User: The target is a Barstar (barnase inhibitor) domain-containing protein from Eikenella.

Target sequence: MSRFIRQTLIRPDTLAISVDLSRIKTPHSLMQRMQEAFELPAYFSGGLDSLNDCMRDLGWLPQREIHIAFCGLADLKQRRPKLFADIADCLELYRNYWHGNPQEHKIVRISIAD

Starting nanobody, numbered sequentially along the chain: EVQLVESGGGVVQPGGSLRLSCAASGFTFSDYIMHWVRQAPGKGPEWVSSIARSGSLTIYADSVKGRFTISRDNSKNTLYLQMNSLRPEDTALYYCARTKYGLFGPDPGPDLFDYSSQGTLVTVSS

Predicted complex (target, then binder):
Amino acid sequence: MSRFIRQTLIRPDTLAISVDLSRIKTPHSLMQRMQEAFELPAYFSGGLDSLNDCMRDLGWLPQREIHIAFCGLADLKQRRPKLFADIADCLELYRNYWHGNPQEHKIVRISIAD
Amino acid sequence: EVQLVESGGGVVQPGGSLRLSCAASGFTFSDYIMHWVRQAPGKGPEWVSSIARSGSLTIYADSVKGRFTISRDNSKNTLYLQMNSLRPEDTALYYCARTKYGLFGPDPGPDLFDYSSQGTLVTVSS
């Protein structure tokens, strides 16, 4: 697991995932970091549409509760403002999705730690 | 004062189409993610669709994907929902809503939306 990613079982049913988005140089590197952080399944294509489908599912992660923290967004904004704008919209849509569509068997919370 | 005013509801036969509009005022429309929500008689609210600030990214509930299209025109402060291939189970009060906070704001908690329109009734019936 790269130094930009941390996964911690807080409890048997609760996984915490920290994703540092600093020092990203390309869209491909962003997608690789997301793939590693969330253990995206083999059918993940590496594109935004596929990422959006995966981030609304997360069913391959067995824990009932997933706490996700993103940081390094200020660095991404400075390095790659267009890429930052795209991913920031995605992250906000994911956060809104999970808050607006609570599920009995899966709770996902997304926060920004910048 | 924040206002969201919807229009375009009505009665339509199964397989028909309707286009809903939601006019926004009293805030910078282009700074907000926007949503459509529906509430069928005797049921709780059901999220339908959301659209990013620029309009470039959209997401849909599985029940409407492929049939409904959310869009926005930031120059007109207006949100749209194009509903095609309508089914009786789409019968509901439809309203638009604004996300309570942006990405860098506090976690919205149990109430995702801070402002919602009053709703327009869509009835799909033979």
């Amino acid at each position: 697991m790269s130094r930009f990613i941390r996964q911690t079982l807080i409890r048997p049913d609760t996984l915490a995932i920290s994703v540092d988005l600093s020092r990203i140089k390309t869209p491909h590197s962003l997608m690789q970091r997301m793939q590693e952080a969330f253990e995206l399944p083999a059918y993940f294509s590496g594109g935004l549409d596929s990422l959006n489908d995966c981030m609304r599912d997360l069913g391959w992660l067995p824990q009932r509760e997933i706490h996700i923290a993103f940081c390094g967004l200020a660095d991404l904004k400075q390095r790659r403002p267009k890429l930052f704008a795209d991913i920031a919209d995605c992250l906000e849509l994911y956060r809104n999705y999970w808050h607006g569509n609570p599920q009995e068997h899966k709770i996902v919370r997304i926060s920004i730690a910048d | 004062e924040v206002q969201l005013v919807e229009s375009g509801g009505g009665v339509v036969q199964p397989g028909g189409s309707l286009r809903l509009s939601c006019a926004a005022s009293g805030f910078t429309f282009s700074d907000y993610i926007m949503h459509w929500v529906r509430q069928a008689p005797g049921k709780g609210p059901e999220w339908v669709s959301s659209i990013a600030r620029s309009g470039s990214l959209t997401i849909y509930a599985d029940s409407v994907k492929g049939r409904f299209t959310i869009s926005r025109d930031n120059s007109k402060n207006t949100l749209y929902l194009q509903m095609n291939s309508l089914r009786p189970e789409d019968t509901a009060l439809y309203y638009c809503a604004r996300t309570k906070y942006g990405l860098f704001g506090p976690d919205p908690g149990p109430d995702l939306f801070d402002y919602s329109s009053q709703g327009t009734l869509v009835t799909v019936s033979s």

Expert: All structures and binding changes here are computed rather than measured, reflecting how a structure prediction model rates each variant's interface.

User: What does I33->Y/L112->I do to the nanobody?

Expert: Binder I33 rests against target E92 and L93, and binder L112 against target N96 and H99. The variant is predicted to bind much more weakly, with no reliable pose. Tyrosine may crowd the target helix, but either replacement could be responsible.

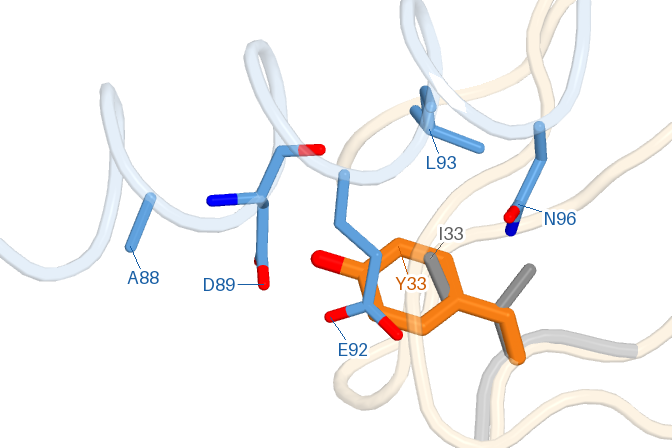
I33->Y is laid onto the earlier pose near target E92 and L93, with the old side chain gray, the new one orange and target residues blue. These views use one predicted model apiece and draw its polar contacts as dashes; the text follows the consensus of the predictions, so the two can differ.

User: What about I51->E/T99->E?

Expert: Binder I51 only grazes target L93, while binder T99 hydrogen-bonds to target N96. Predicted affinity is lower, and the binder's placement is uncertain. Added negative charge may be a poor match for a helix bearing target D89 and E92.

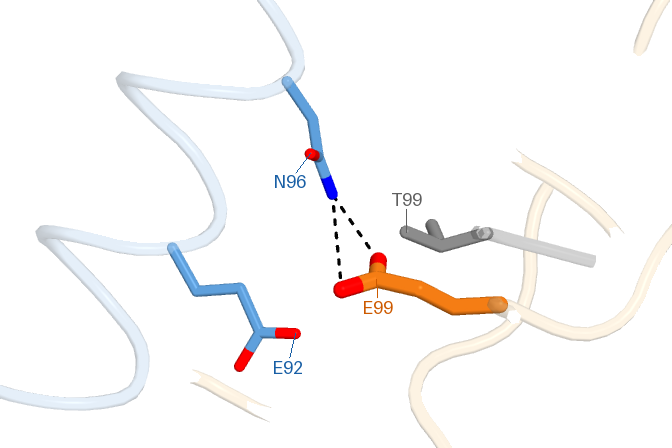
T99->E is shown beside target E92 and N96.

User: How does T58->A fare?

Expert: Binder T58 has no consistent contact with the target. The replacement is predicted to strengthen binding, so this variant becomes the template for subsequent replacements. Alanine has no consistent contact either, although binder W47 now meets target R56. Any benefit seems indirect, and the contacts do not establish its cause.

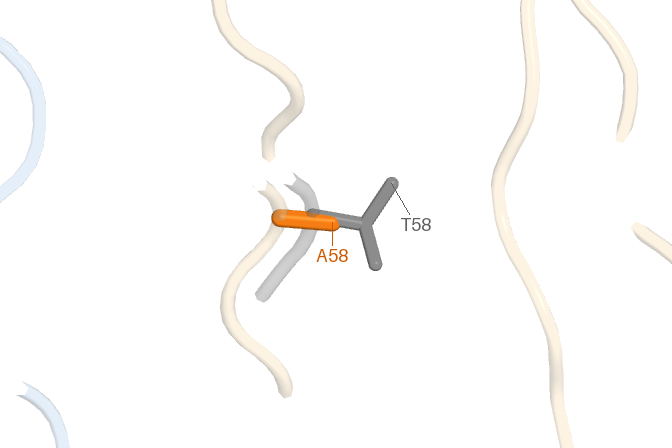
T58->A is shown with no target residue close enough to draw.

User: And I33->F/G109->R?

Expert: Binder I33 lies against target E92 and L93, and binder G109 makes a backbone hydrogen bond to target H99. This pair is expected to reduce affinity sharply and yields no dependable pose. Both replacements add bulk near the helix, so either could obstruct it.

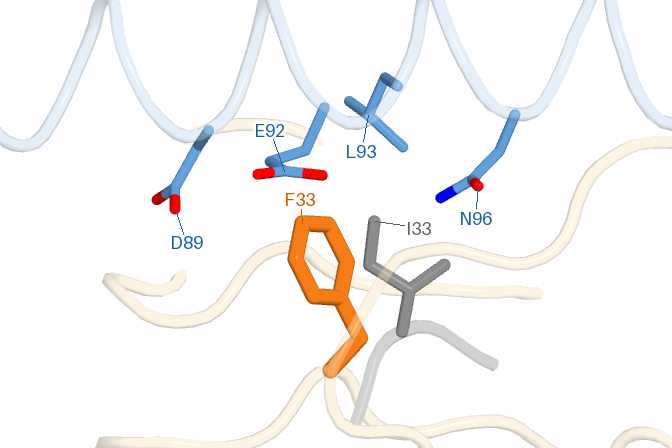
I33->F appears with target D89, E92, L93 and N96.

User: What happens with I33->H/G105->W?

Expert: Binder I33 contacts target E92 and L93, whereas binder G105 just brushes target R95. The combination is computed to be highly unfavorable, leaving the binding geometry unresolved. A polar ring may substitute poorly for isoleucine, though tryptophan's share is unknown from this pair.

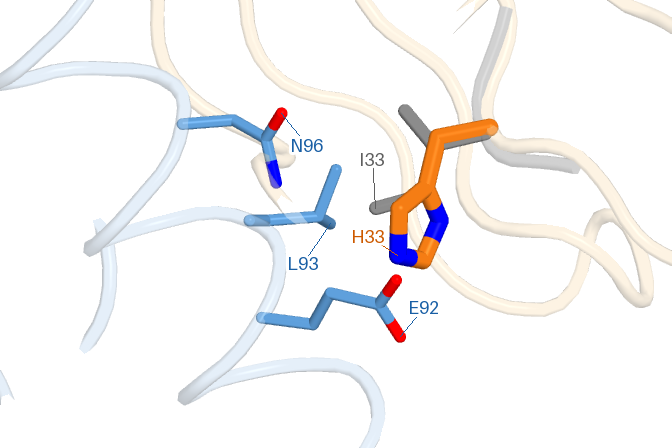
I33->H is overlaid on the earlier pose beside target E92, L93 and N96.

User: What about R53->N/T99->L?

Expert: Binder R53 forms salt bridges with target D89 and E92, and binder T99 touches and hydrogen-bonds to target N96. Predicted affinity is far lower, and no trustworthy pose emerges. Asparagine lacks the charge and leucine the hydroxyl, so losing either polar interaction could matter.

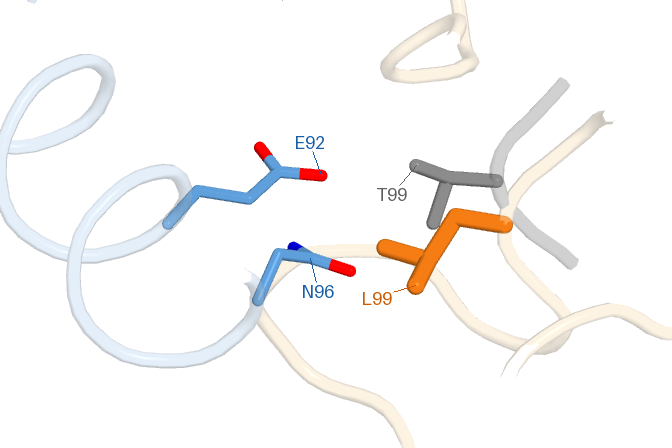
T99->L is shown near target E92 and N96.

User: How does F104->I compare with the template?

Expert: Binder F104 sits against a hydrophobic patch formed by target L73, F84 and I112. The replacement is predicted to weaken binding. Isoleucine keeps target I112 but trades L73 and F84 for A113 and D114, while binder G105 gains a backbone hydrogen bond with target I112. The shorter side chain probably cannot span the patch as the ring does.

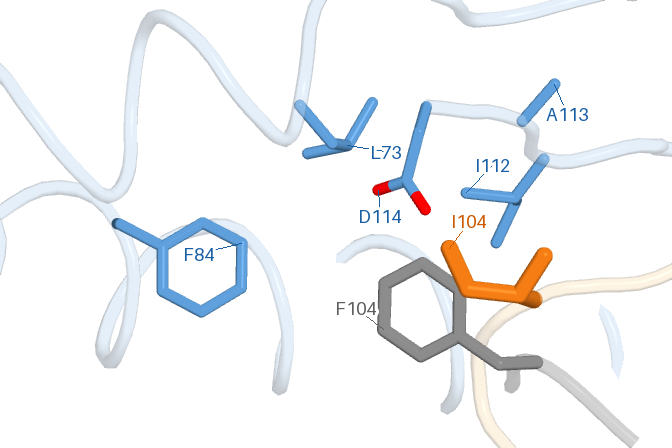
F104->I is shown among target L73, F84, I112, A113 and D114.

User: And L103->I/F104->M?

Expert: Binder L103 nestles among target A88, L91, E92 and I112, with backbone hydrogen bonds to E92 and R95. Binder F104 covers target L73, F84 and I112. This variant is predicted to bind more weakly. Isoleucine loses target L91 and E92, and methionine leaves L73 and F84 for A113 and D114. Both remain hydrophobic, which suggests that shape matters here too.

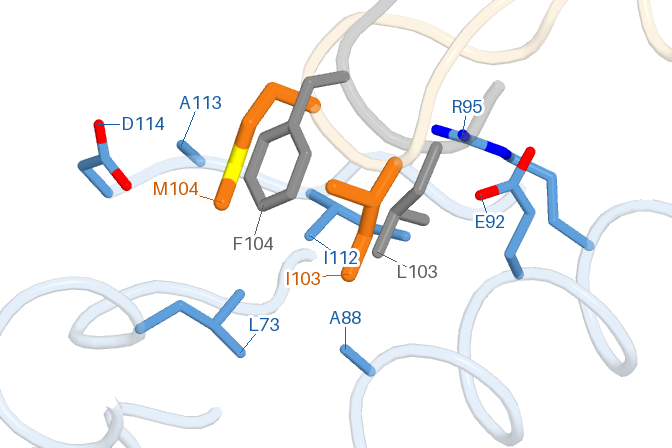
L103->I/F104->M appears with target residues including L73, A88, E92 and I112.

User: What does I33->Y do alone?

Expert: It replaces the binder isoleucine lying against target E92 and L93. Predicted affinity is much lower, with no reliable placement. Tyrosine is therefore enough to cause a large predicted loss. Every ring tried here accompanies a similar result, consistent with a space suited to a compact aliphatic side chain.

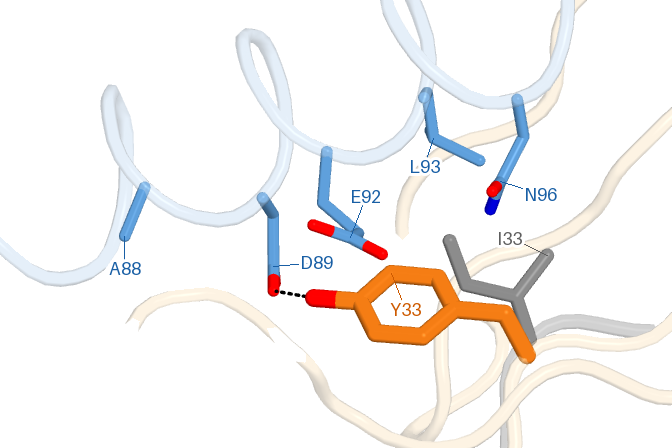
I33->Y is shown with target A88, D89, E92, L93 and N96.

User: What about A52->I/L57->N?

Expert: Binder A52 touches target D89, and binder L57 touches target D89, C90 and L93. The variant is predicted to bind much more tightly and becomes the template, with A58 retained. Binder I52 spreads across target D86, D89, C90 and L93, while binder N57 meets target L48 and C90 and hydrogen-bonds to target N52. Broader packing or the new polar bond could explain the gain, but the pair does not separate them.

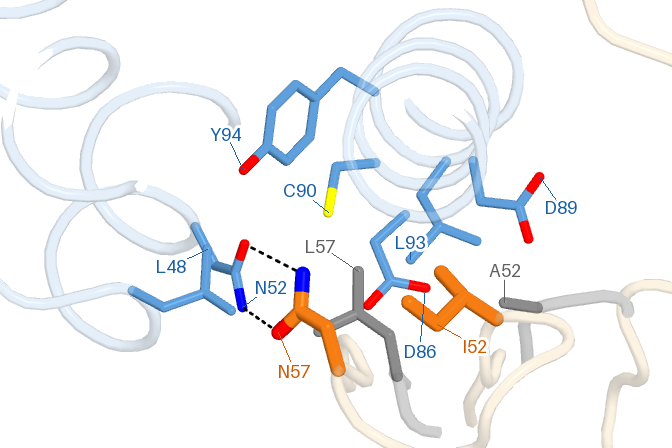
A52->I/L57->N is shown among target L48, N52, D86, D89, C90 and L93.

User: How does S50->Y/P110->F fare?

Expert: Binder S50 and P110 make only marginal contact with target L93 and H99, respectively. The pair is expected to reduce affinity greatly. Tyrosine reaches target L93 and phenylalanine reaches target G100 and P102, but binder I33, W47 and I52 lose target E92, Y97 and L93, respectively. The added rings may displace existing packing.

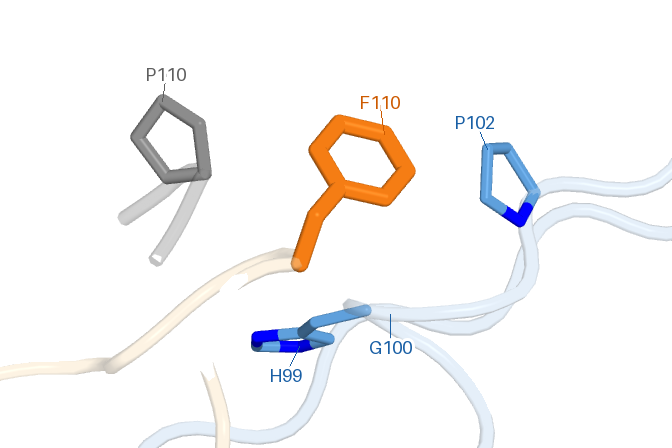
P110->F appears beside target H99, G100 and P102.

User: What does G105->W do alone?

Expert: Binder G105 lightly brushes target R95. Predicted affinity is essentially unchanged, and the template keeps glycine. Tryptophan contacts target I112, but binder L103 loses that same residue and binder F104 loses target F84. This looks like an even exchange of hydrophobic contacts. It also points toward histidine as the problem in I33->H/G105->W, although the template differs.

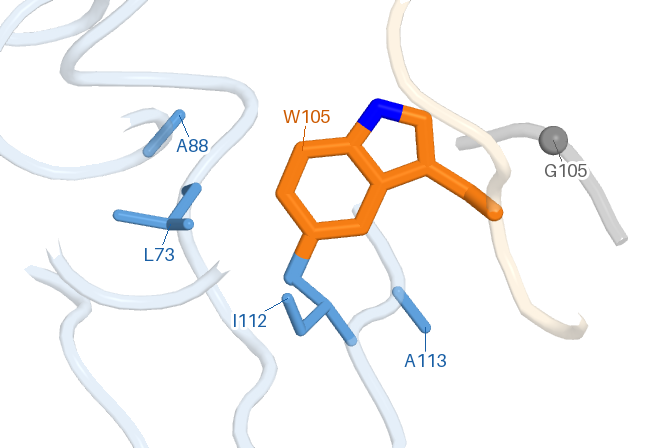
G105->W is shown with target L73, A88, I112 and A113.

User: And N57->W/G102->D?

Expert: Binder N57 touches target L48 and C90 and hydrogen-bonds to target N52, while binder G102 makes a backbone hydrogen bond to target R95. The variant is computed to be strongly unfavorable. Aspartate preserves the backbone bond. Tryptophan adds target D49 and D86 but loses the bond to N52. Binder A58 also loses its backbone bond to target N52, and binder K65 its salt bridge to target D49. Disruption of this polar network is a plausible cause, though aspartate may contribute.

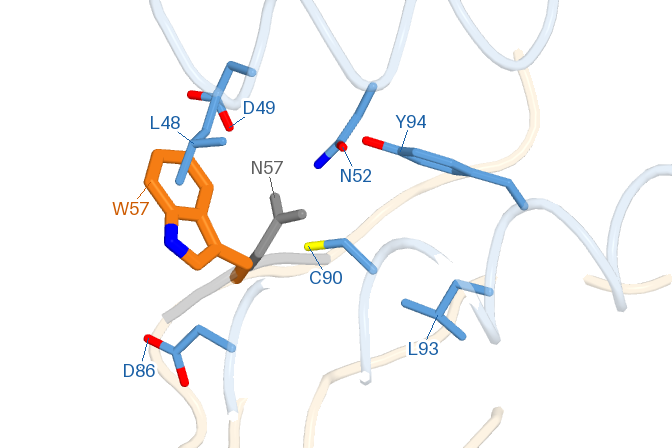
N57->W is shown among target L48, D49, N52, D86 and C90.

User: What happens with S54->R?

Expert: Binder S54 hydrogen-bonds to target D86. The replacement is predicted to weaken binding substantially. Arginine forms a salt bridge with target D86, but binder I52 and S56 both lose their contacts with that aspartate. A small hydroxyl side chain may let its neighbors fit in a way that the added charge cannot make up for.

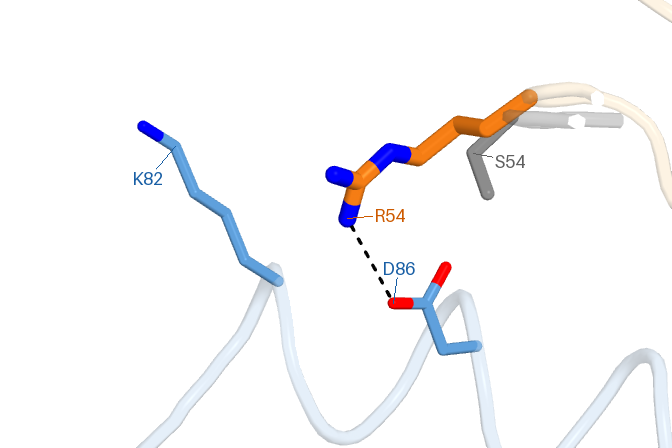
S54->R appears near target K82 and D86.

User: What about R53->F/L103->I?

Expert: Binder R53 engages target D89 through packing, a salt bridge and a backbone hydrogen bond. Binder L103 contacts target A88, L91, E92 and I112, with a backbone bond to R95. Predicted affinity is far lower. The binder adopts a different pose, placing phenylalanine against target R56 and Y97 and isoleucine against target H105. This suggests that one or both original residues help set its orientation.

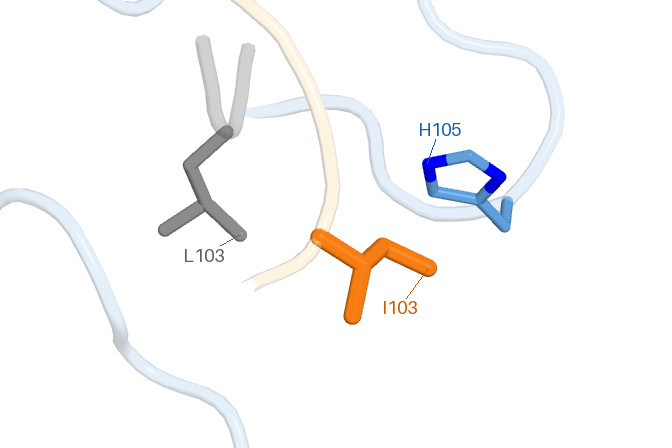
L103->I is shown near target H105, with the old binder laid onto the new pose.

User: How does R53->L/A58->I compare?

Expert: Binder R53 pairs with target D89, and binder A58 makes a backbone hydrogen bond to target N52. The variant is predicted to bind far more weakly, without a settled pose. Lost positive charge would fit every variant that removes R53, but each carries another replacement, and here isoleucine could disturb the backbone bond.

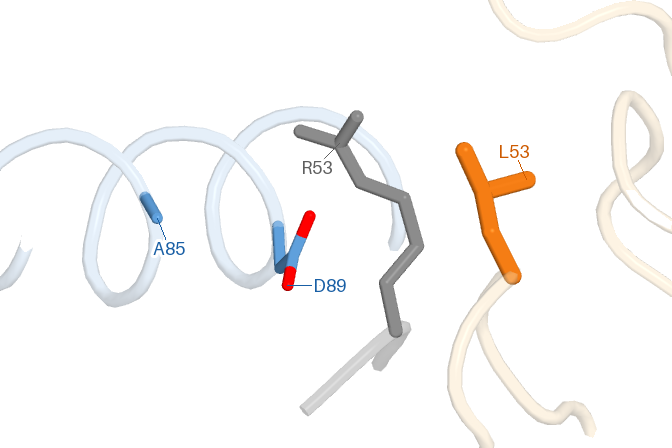
R53->L is shown beside target A85 and D89.

User: And P108->A?

Expert: Binder P108 leans on target H99. The replacement is computed to be roughly neutral, and the template retains proline. Alanine only skims target R95 and H99, binder G102 loses its backbone bond to target R95, and binder L103 loses target A88 and I112. The contacts do not explain why these losses cost so little.

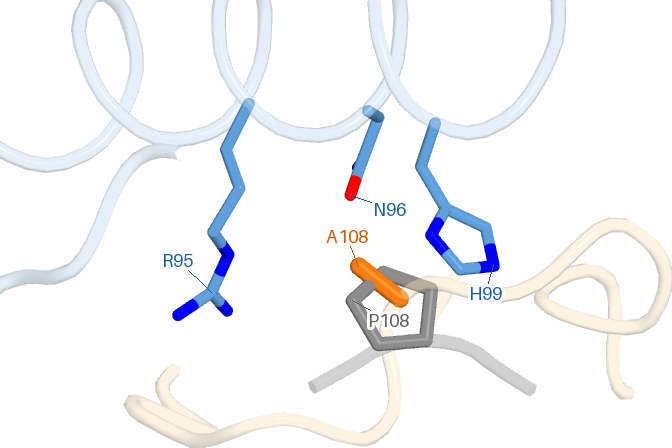
P108->A appears with target R95, N96 and H99.

User: What does I52->A/Y101->G do?

Expert: Binder I52 covers target D86, D89, C90 and L93, while binder Y101 scarcely reaches target E92. The pair is expected to enhance affinity and becomes the template. Alanine keeps target D89 and L93, and glycine remains marginal. Binder R53 shifts its salt bridge to target E92, binder S54 hydrogen-bonds to target D89, and binder W47 regains target N101. Smaller side chains may let the loops settle differently, though neither replacement is isolated. Isoleucine thus appears dispensable, hinting that N57 matters in the earlier A52->I/L57->N gain.

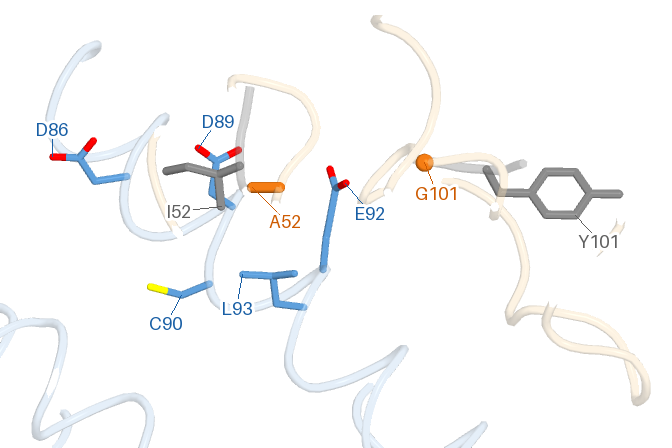
I52->A/Y101->G is shown with target D86, D89, C90, E92 and L93.

User: Which design ranks highest overall?

Expert: The current template, carrying L57->N/T58->A/Y101->G, is predicted to bind much more tightly than the start, and its interface is modelled with confidence.

Its sequence is: EVQLVESGGGVVQPGGSLRLSCAASGFTFSDYIMHWVRQAPGKGPEWVSSIARSGSNAIYADSVKGRFTISRDNSKNTLYLQMNSLRPEDTALYYCARTKGGLFGPDPGPDLFDYSSQGTLVTVSS

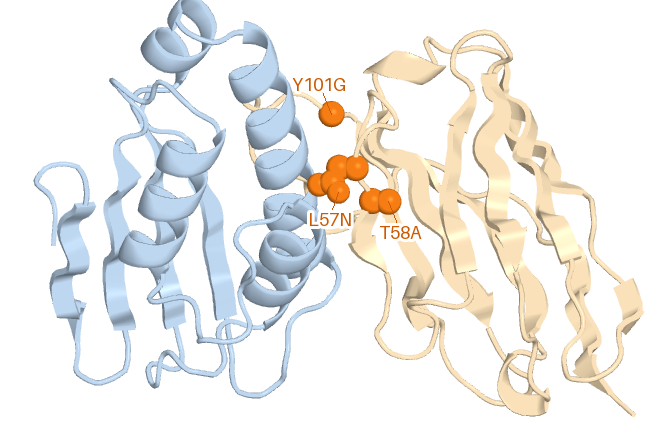
The final complex shows the target in pale blue and the binder in pale orange, with side chains that differ from the start as orange spheres.

User: What does this target want from a binder?

Expert: The predictions favor closely fitted hydrophobic side chains: binder I33 against the helix at target E92, binder L103 between that helix and target I112, and aromatic binder F104 across target L73, F84 and I112. Binder W47 and I59 cover target Y97, while binder L112 meets target N96 and H99.

Around this packing, they favor complementary polar groups: positive binder R53 and small binder S54 facing acidic target E92 and D89, and an amide at binder 57 and alanine at 58, whose side chain and backbone, respectively, hydrogen-bond to target N52. The model also pairs binder D62 with target R56, binder K65 with target D49 and D53, and binder D107 with target R95, though no variant tests those positions.

Small residues suit binder 52 and 101 in combination, and binder 105 and 108 tolerate the single replacements tried. The predictions argue against rings at binder 33, arginine at 54 and isoleucine at 104. With less certainty, because the replacements come in pairs, they also disfavor replacing binder R53, T99 or L103, or adding aromatic bulk at binder 50, 57 or 110.